The surface this binder covers is a patch of strands and neighbouring loops, where nonpolar side chains lie among charged and polar ones. It belongs to the target, a bacterial PemK/MazF family toxin from a type II toxin-antitoxin system.

The target sequence: MNPKPGEVWLVDLGLAAKMRPVVIISRYDPNPPRALVIYVPVTTQYRGSAYEVVLPKFPFLQEGSVANVQGLGSIPSVRLERKLGELSDEVMFNIKQALVFALDLEVDIQQDGSPDADA

The starting design, a 66-residue minibinder: GKTFKVILKKYDYNKAFDVLFELVSSGKLKEGDNLIVYFEEKKSKEYIFAYYSDDMQFIVKKYKKQ

Predicted complex (target, then binder):
Amino acid sequence: MNPKPGEVWLVDLGLAAKMRPVVIISRYDPNPPRALVIYVPVTTQYRGSAYEVVLPKFPFLQEGSVANVQGLGSIPSVRLERKLGELSDEVMFNIKQALVFALDLEVDIQQDGSPDADA
Amino acid sequence: GKTFKVILKKYDYNKAFDVLFELVSSGKLKEGDNLIVYFEEKKSKEYIFAYYSDDMQFIVKKYKKQ
Repeated sequence: MNPKPGEVWLVDLGLAAKMRPVVIISRYDPNPPRALVIYVPVTTQYRGSAYEVVLPKFPFLQEGSVANVQGLGSIPSVRLERKLGELSDEVMFNIKQALVFALDLEVDIQQDGSPDADA
Repeated sequence: GKTFKVILKKYDYNKAFDVLFELVSSGKLKEGDNLIVYFEEKKSKEYIFAYYSDDMQFIVKKYKKQ
């Protein structure tokens, strides 16, 4: 079971069959070296921080849901219960930016959308 | 909390989850509420119990007849 980044899954976090939705952030790998996935949880407890990304309305999430990158974790892929849906590339970009912030990374993510003016 | 009861024709745990999330996303099932999904299949008295504890967290268990 190899999910793709941006998929939203219901997962069993290992406590008394307690399940919650998470966003998969690990890259797709059809042959992963370990059966783990990296995720951020979805929560309705919005605190207005840079760790949180407001999610659009979905038929599989309670209104007001956010992705909380401060809750970043990994979980065995066997605990993925059910795919609920997928986030857009725009929402995923915001989540990745929140991860850059949360992990104190010094990255310069530039997409070359502008041809070199020397032409 | 409220208890919602739904009857499905056959064993279908995926459809039971669809019912749960439709109720949650529409705001009908809230924190503290329960969903019980029965299956009309008379050979089995299994049912699914789902409890919305809080914050998009759910306890989901299979139970057997009483």

The binder meets this surface with its first helix, its third and fourth strands, and the loop between those strands. Every structure and binding outcome here comes from computation, and nothing has been measured. Each variant changes the parent, meaning the best design so far, which at first is the starting design.

The first variant has methionine in place of Phe17, leucine in place of Phe58 and phenylalanine in place of Val60. In the parent, helical Phe17 rests against the target's Leu10 and Arg82. On the fourth strand, binder Phe58 pairs its backbone with target Met19, whose side of the interface Val60 also touches. The changes are predicted to make the binder far inferior to the parent. No reliable complex emerges, so the loss cannot be traced to any one of them.

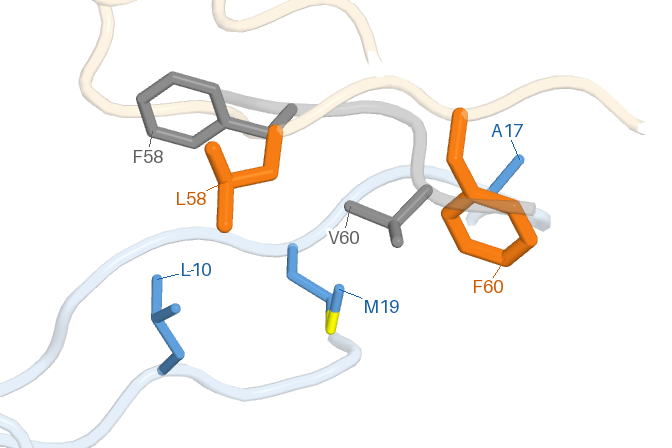
Phenylalanine in place of Val60 and leucine in place of Phe58 near target Leu10, Ala17 and Met19, with old side chains gray, new ones orange and target residues blue. In every panel, a dashed line is a polar contact in that particular model; the discussion ignores those that don't recur across predictions.

The next variant alters the fourth strand, with tyrosine in place of Gln57, asparagine in place of Ile59 and leucine in place of Lys61. Gln57 lies against the target's Lys18 and Arg20, Ile59 grazes target Ala16 to Lys18, and Lys61 has no lasting contact. For predicted binding, the set is highly detrimental. The binder finds no dependable placement, perhaps because the strand itself is disturbed.

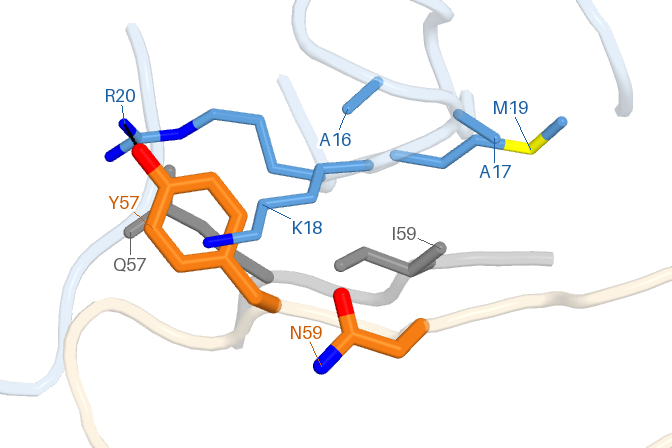
Tyrosine in place of Gln57 and asparagine in place of Ile59, beside target Ala16 to Arg20.

Now take leucine in place of Ser25 and histidine in place of Tyr52. Ser25, on the helix, touches target Pro59 and hydrogen-bonds to its backbone, while Tyr52, on the third strand, hydrogen-bonds to target Gln62. Computed affinity falls far below the parent's, and the docking is uncertain. Leucine lacks serine's hydroxyl and histidine has a shorter reach than tyrosine, so either bond could be at stake.

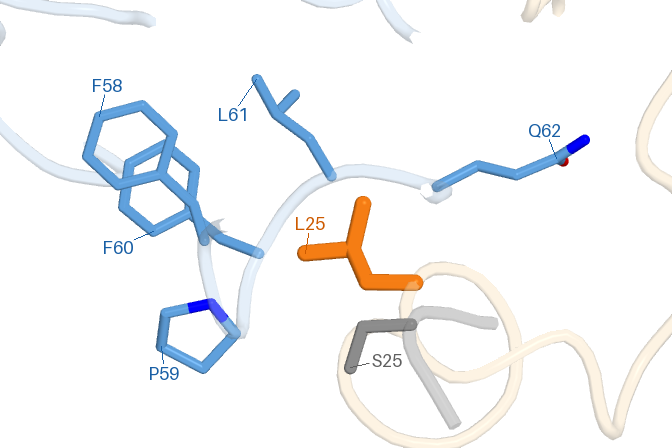
Leucine in place of Ser25, laid onto the parent's pose near target Phe58 to Gln62.

Another variant carries leucine in place of both Val24, which touches target Gln62 from the helix, and Ile59, at the fringe of target Ala16 to Lys18. The pair greatly destabilizes the modelled complex, leaving no trustworthy arrangement. The parent's contacts do not explain so large a response to such conservative changes.

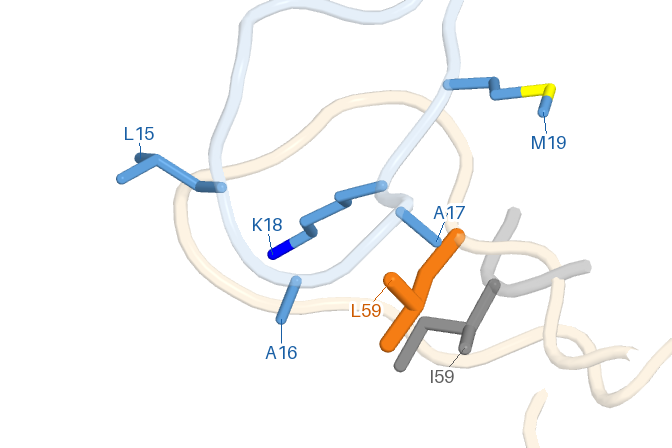
Leucine in place of Ile59, laid onto the parent's pose beside target Leu15 to Met19.

Consider leucine in place of Phe17 alone, at the helix position facing target Leu10 and Arg82. In terms of predicted binding, this makes the binder far superior, and the variant becomes the parent. Leucine keeps both partners. Binder Tyr13 now leans on target Glu81 and binder Ser25 on target Phe60, while binder Asn14 trades its side-chain hydrogen bond to Arg82 for packing. A likely reading is that a smaller, branched side chain lets the helix settle more snugly.

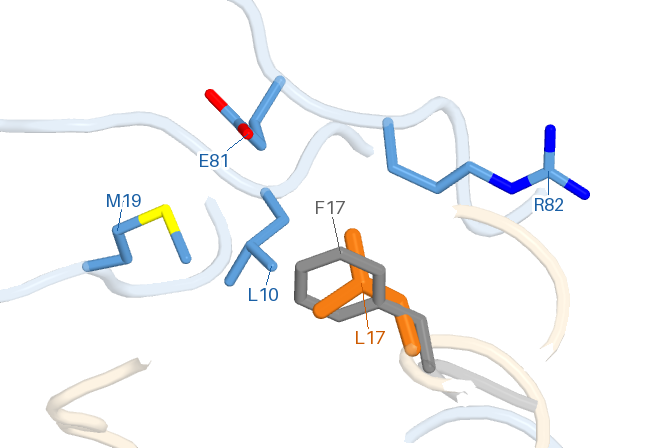
Leucine in place of Phe17, among target Leu10, Met19, Glu81 and Arg82.

Onto this parent go methionine in place of Phe21 and glutamate in place of Gln57. Phe21 sits on the target's nonpolar Leu10, Phe60 and Leu84, and Gln57 against its Lys18 and Arg20. The pair is beneficial for predicted binding, and both changes are carried forward. Met21 retains target Phe60 and Leu84, and Glu57 forms a salt bridge with Arg20. Binder Asp55 also gains packing on target Thr44, though binder Tyr13 lets go of Glu81. Flexible packing and charge pairing are both plausible contributors.

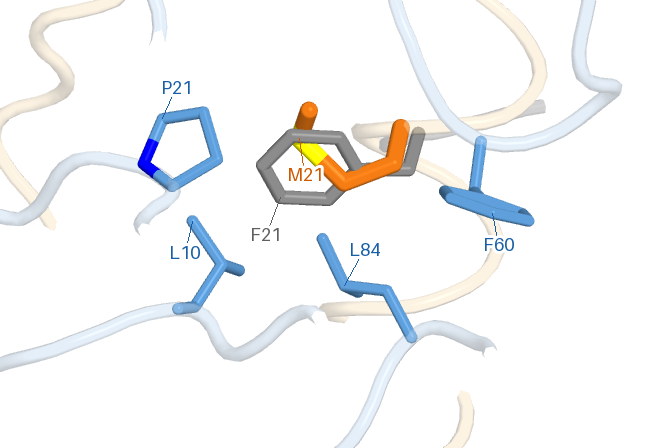
Methionine in place of Phe21, near target Leu10, Pro21, Phe60 and Leu84.

Next come glutamate in place of Asp18, the helix residue salt-bridged to target Arg82, and tryptophan in place of Phe58, whose backbone pairs with target Met19. Expected affinity stands far below the parent's, with no credible binding mode. Charge and aromatic character are preserved, so the extra length or bulk may be the difficulty.

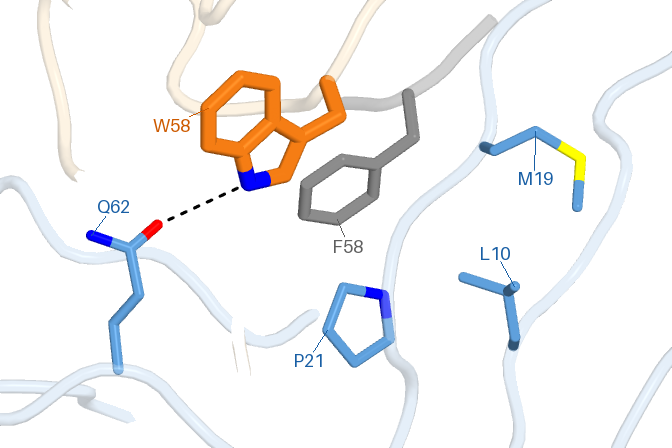
Tryptophan in place of Phe58, near target Leu10, Met19, Pro21 and Gln62.

In the loop, a variant has tyrosine in place of Met56, which nestles among target Pro21, Thr44, Leu61 and Gln62. This leaves the modelled complex about as stable as before, and the parent stays. Tyrosine exchanges Leu61 for target Val42 and Thr43, and hydrogen-bonds to target Ser65 and the Gln62 backbone. Elsewhere, binder Ser25 and Phe58 gain contacts, but Ser25 loses its packing on target Pro59, as does binder Tyr52 on Gln62. The site seems to have room for a ring, with gains and losses roughly cancelling.

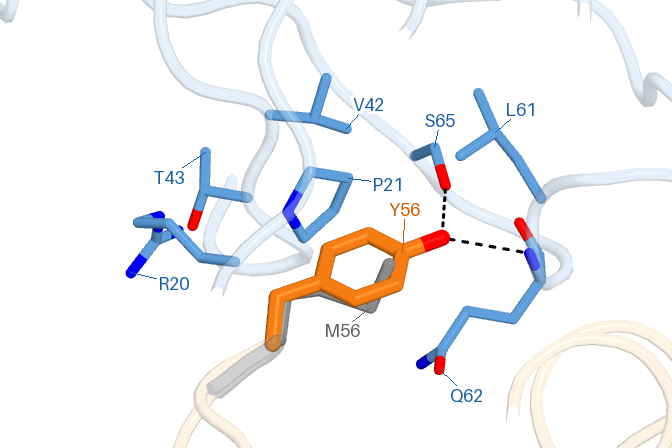
Tyrosine in place of Met56, among target Pro21, Val42, Thr43, Leu61, Gln62 and Ser65.

Back on the helix, consider aspartate in place of Asn14, which rests against target Arg82. The binder is predicted to be on par with the parent, and the change is not kept. Aspartate adds a salt bridge to Arg82, while binder Asp55 loses its packing on target Thr44. Since binder Asp18 already pairs with that arginine, another acid may have little to offer.

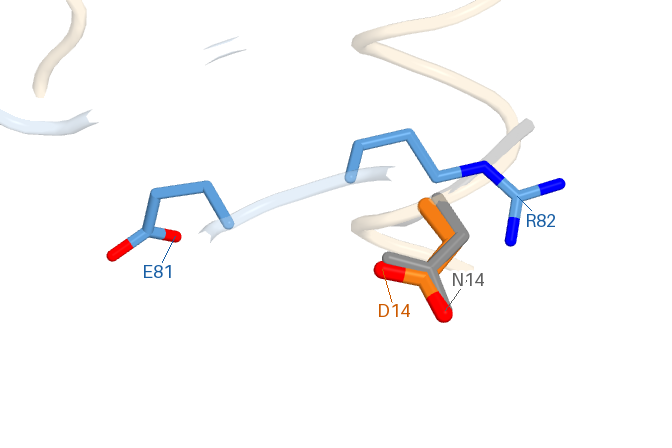
Aspartate in place of Asn14, beside target Glu81 and Arg82.

The following variant combines serine in place of Asp18, lysine in place of Glu41 and proline in place of Met56. Asp18 pairs with target Arg82, Glu41 lies in a loop without steady target contact, and Met56 sits by target Pro21, Thr44, Leu61 and Gln62. For computed binding, the combination is severely detrimental, and no clear docking results. Serine cannot make the salt bridge and proline constrains the backbone, so either could contribute.

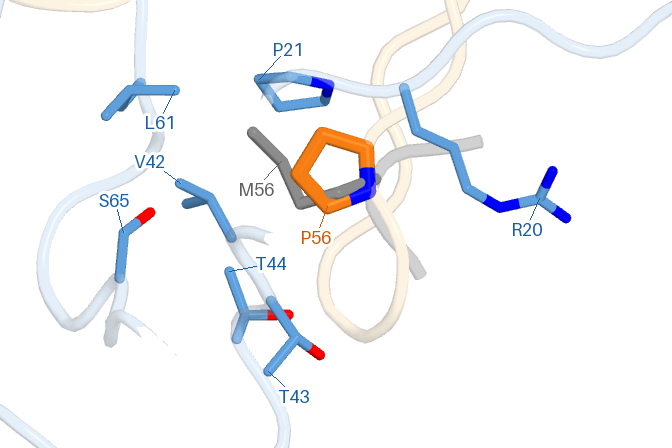
Proline in place of Met56, near target Arg20, Pro21, Val42 to Thr44 and Leu61.

Now put valine in place of Asp55 and arginine in place of Glu57. Asp55 hydrogen-bonds from the loop to target Thr43 and Thr44 and touches Gln45, while Glu57 pairs with target Arg20. Predicted affinity ends up far below the parent's, without a reliable complex. Valine's side chain cannot hydrogen-bond, and arginine would bring like charge toward Arg20, so both changes look poorly matched.

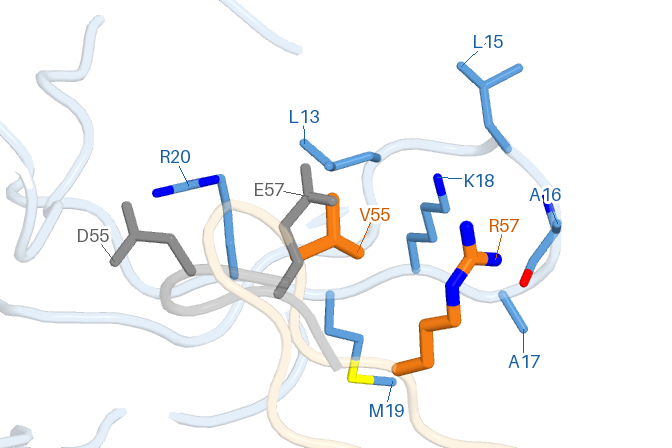
Valine in place of Asp55 and arginine in place of Glu57, laid onto the parent's pose near target Leu15 to Arg20.

Another variant has tyrosine in place of Asp18, alanine in place of Met21 and tyrosine in place of Phe58. The old residues engage, respectively, the target's Arg82, its Phe60 and Leu84, and its Met19 backbone. Together the changes strongly destabilize the predicted complex, and the binder's position is unresolved. Losing both a charge pair and nonpolar bulk is a possible cause.

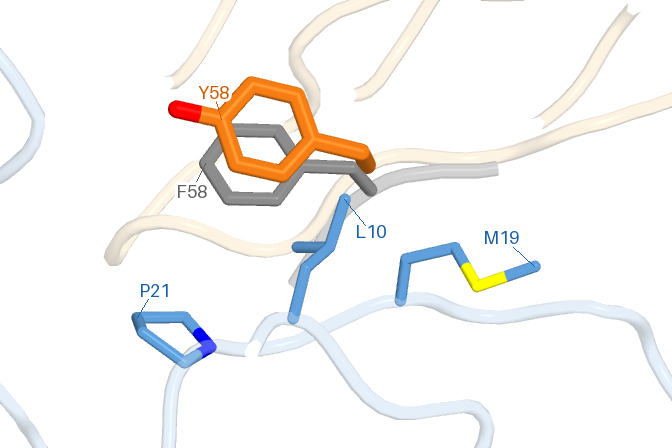
Tyrosine in place of Phe58, near target Leu10, Met19 and Pro21.

Take lysine in place of Asp18, the partner of target Arg82, with nothing else altered. By the prediction, this makes the binder inferior to the parent. Lysine still lies against Arg82, but now sets one positive charge near another. Because the change stands alone, it is direct evidence that the acid suits this spot better, probably by turning repulsion into attraction.

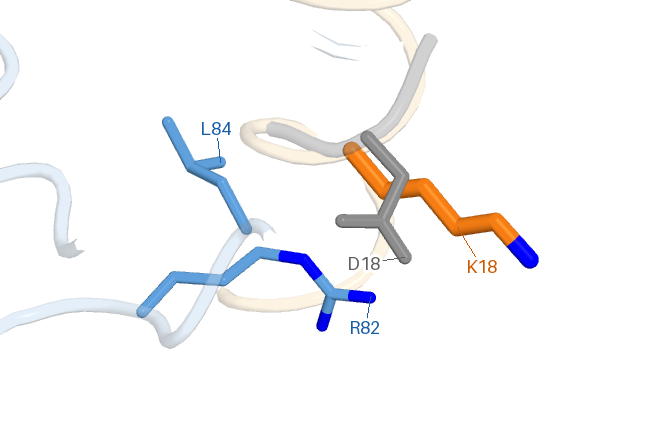
Lysine in place of Asp18, beside target Arg82 and Leu84.

Next come lysine in place of Tyr13, glycine in place of Ser25 and glycine in place of Ser44. Helical Tyr13 only brushes target Met19 and Glu81. Ser25 lies along target Pro59 to Leu61, bonding to the Pro59 backbone, and Ser44, in a loop, has no persistent contact. The set is beneficial for modelled binding, and all three changes enter the parent. Lys13 forms a salt bridge with Glu81, and the Gly25 backbone hydrogen-bonds to target Lys57. Gly44 still makes no steady contact, and binder Asp55 loses its packing on target Thr44. The new polar links may explain the gain, though their shares cannot be separated.

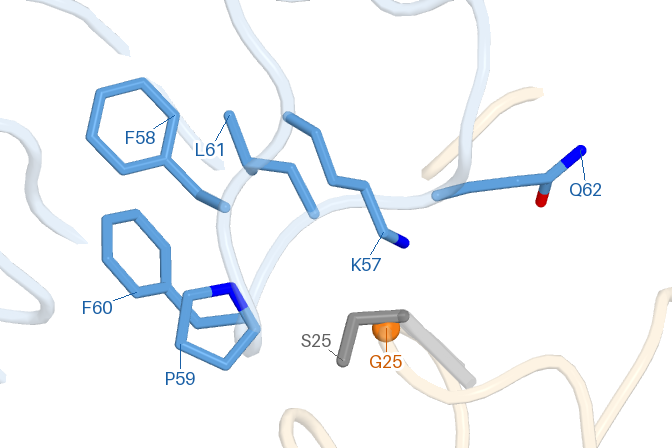
Glycine in place of Ser25, beside target Lys57 to Gln62.

The next variant has leucine in place of Gly25, whose backbone bonds to target Lys57. Computed affinity stands far below the parent's. Leucine reaches target Phe60, Leu61 and Gln62, and binder Phe58 gains target Leu10, but the Lys57 bond disappears. Binder Met21 also loses Phe60, and binder Val24 and Tyr52 lose their packing on Gln62. The bulky side chain appears to wedge its neighbours off the surface, which would also fit the earlier variant with leucine here.

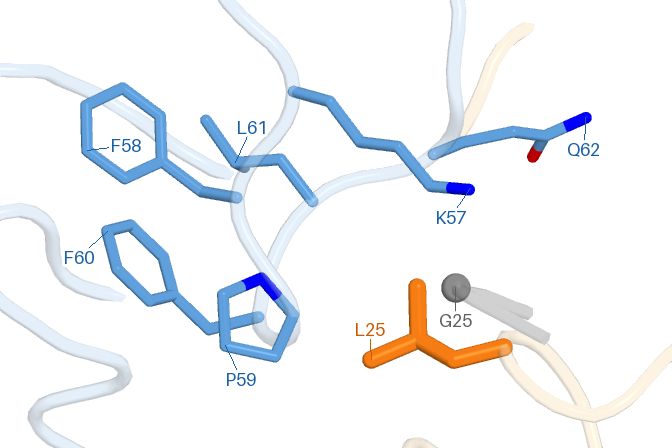
Leucine in place of Gly25, beside target Lys57 to Gln62.

Now consider phenylalanine in place of Leu17, glutamate in place of Gly25 and tyrosine in place of Asp55. Leu17 touches target Leu10 and Arg82, and Gly25 bonds to target Lys57. In this parent, Asp55 pairs with target Arg20 as well as engaging target Thr43 to Gln45. The changes greatly destabilize the computed complex, and no convincing arrangement remains. Each adds bulk, and the first undoes an earlier gain, so several causes are possible.

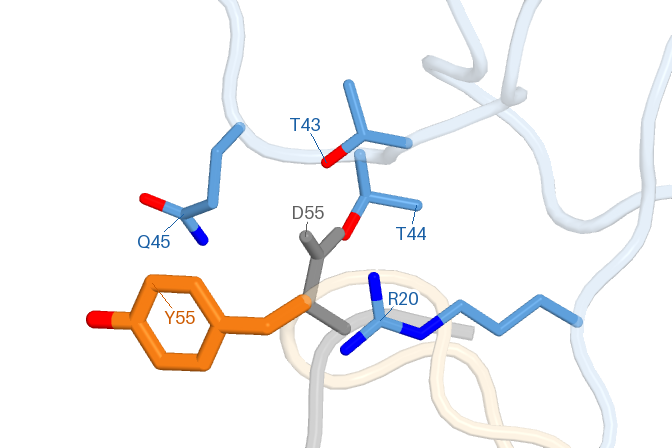
Tyrosine in place of Asp55, near target Arg20, Thr43, Thr44 and Gln45.

On the strands, a variant has glutamate in place of Asp54, glutamine in place of Phe58 and valine in place of Ile59. Asp54 grazes target Gln45, Phe58 pairs with the target's Met19 backbone, and Ile59 skims target Ala16 to Lys18. For binding the target, the result is predicted to be far inferior to the parent, with no dependable docking. Glutamine could make the same backbone bond, so the listed contacts leave the loss unexplained.

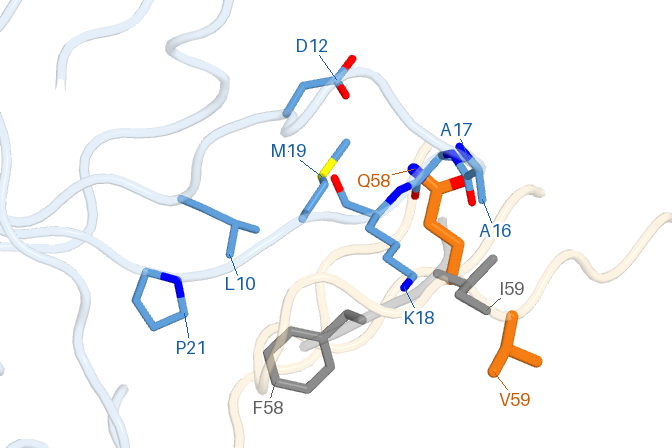
Glutamine in place of Phe58 and valine in place of Ile59, laid onto the parent's pose near target Leu10, Ala16 to Met19 and Pro21.

Another variant pairs serine in place of Asp18, salt-bridged to target Arg82, with tyrosine in place of Lys61, which lightly touches target Ala17. For expected binding, this is highly detrimental, and the complex is again ill defined. The missing salt bridge is a natural suspect, but lysine alone at position 18 costs less, so the tyrosine may matter too.

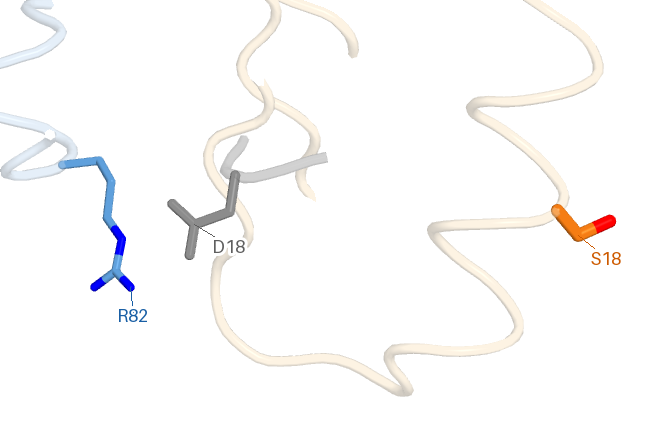
Serine in place of Asp18, laid onto the parent's pose beside target Arg82.

The best design overall therefore carries Lys13, Leu17, Met21, Gly25, Gly44 and Glu57. Its interface is modelled with confidence, and it is predicted to bind far better than the starting design.

The final sequence: GKTFKVILKKYDKNKALDVLMELVGSGKLKEGDNLIVYFEEKKGKEYIFAYYSDDMEFIVKKYKKQ

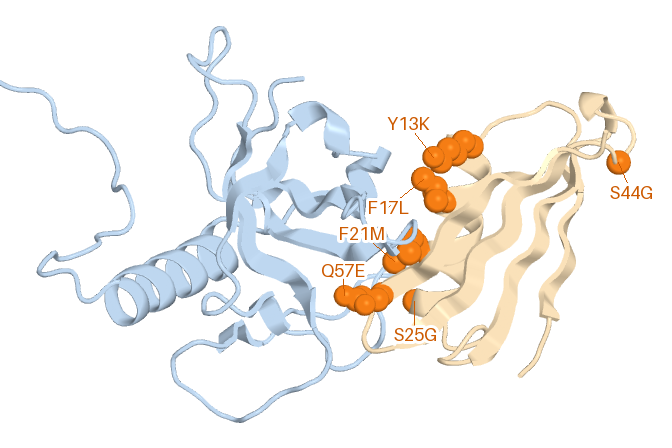
The whole final complex, with the target pale blue, the binder pale orange and the side chains that differ from the start as orange spheres.

The predictions favor a helix with moderately sized nonpolar side chains over the target's Leu10, Phe60 and Leu84. Leucine at binder position 17 is the clearest gain, and methionine at 21 is supported as part of a pair. Position 25 is best kept small, letting binder Val24 and Tyr52 reach target Gln62. Around this core, the favored designs match charges: lysine at 13 for target Glu81, aspartate at 18 for target Arg82, and acids at 55 and 57 for target Arg20, with Asp55 also bonding to target Thr43 and Thr44.

The favored fourth strand pairs its backbone with the target, binder Phe58 with Met19 and binder Val60 with Ala17. Every variant replacing Phe58, Ile59 or Asp55 fares badly in the models, though always alongside other changes, so keeping them is a precaution. Position 56 accepts methionine or tyrosine, and position 14 asparagine or aspartate. Above all, the predictions advise against a positive charge at 18, a bulky side chain at 25 and phenylalanine at 17.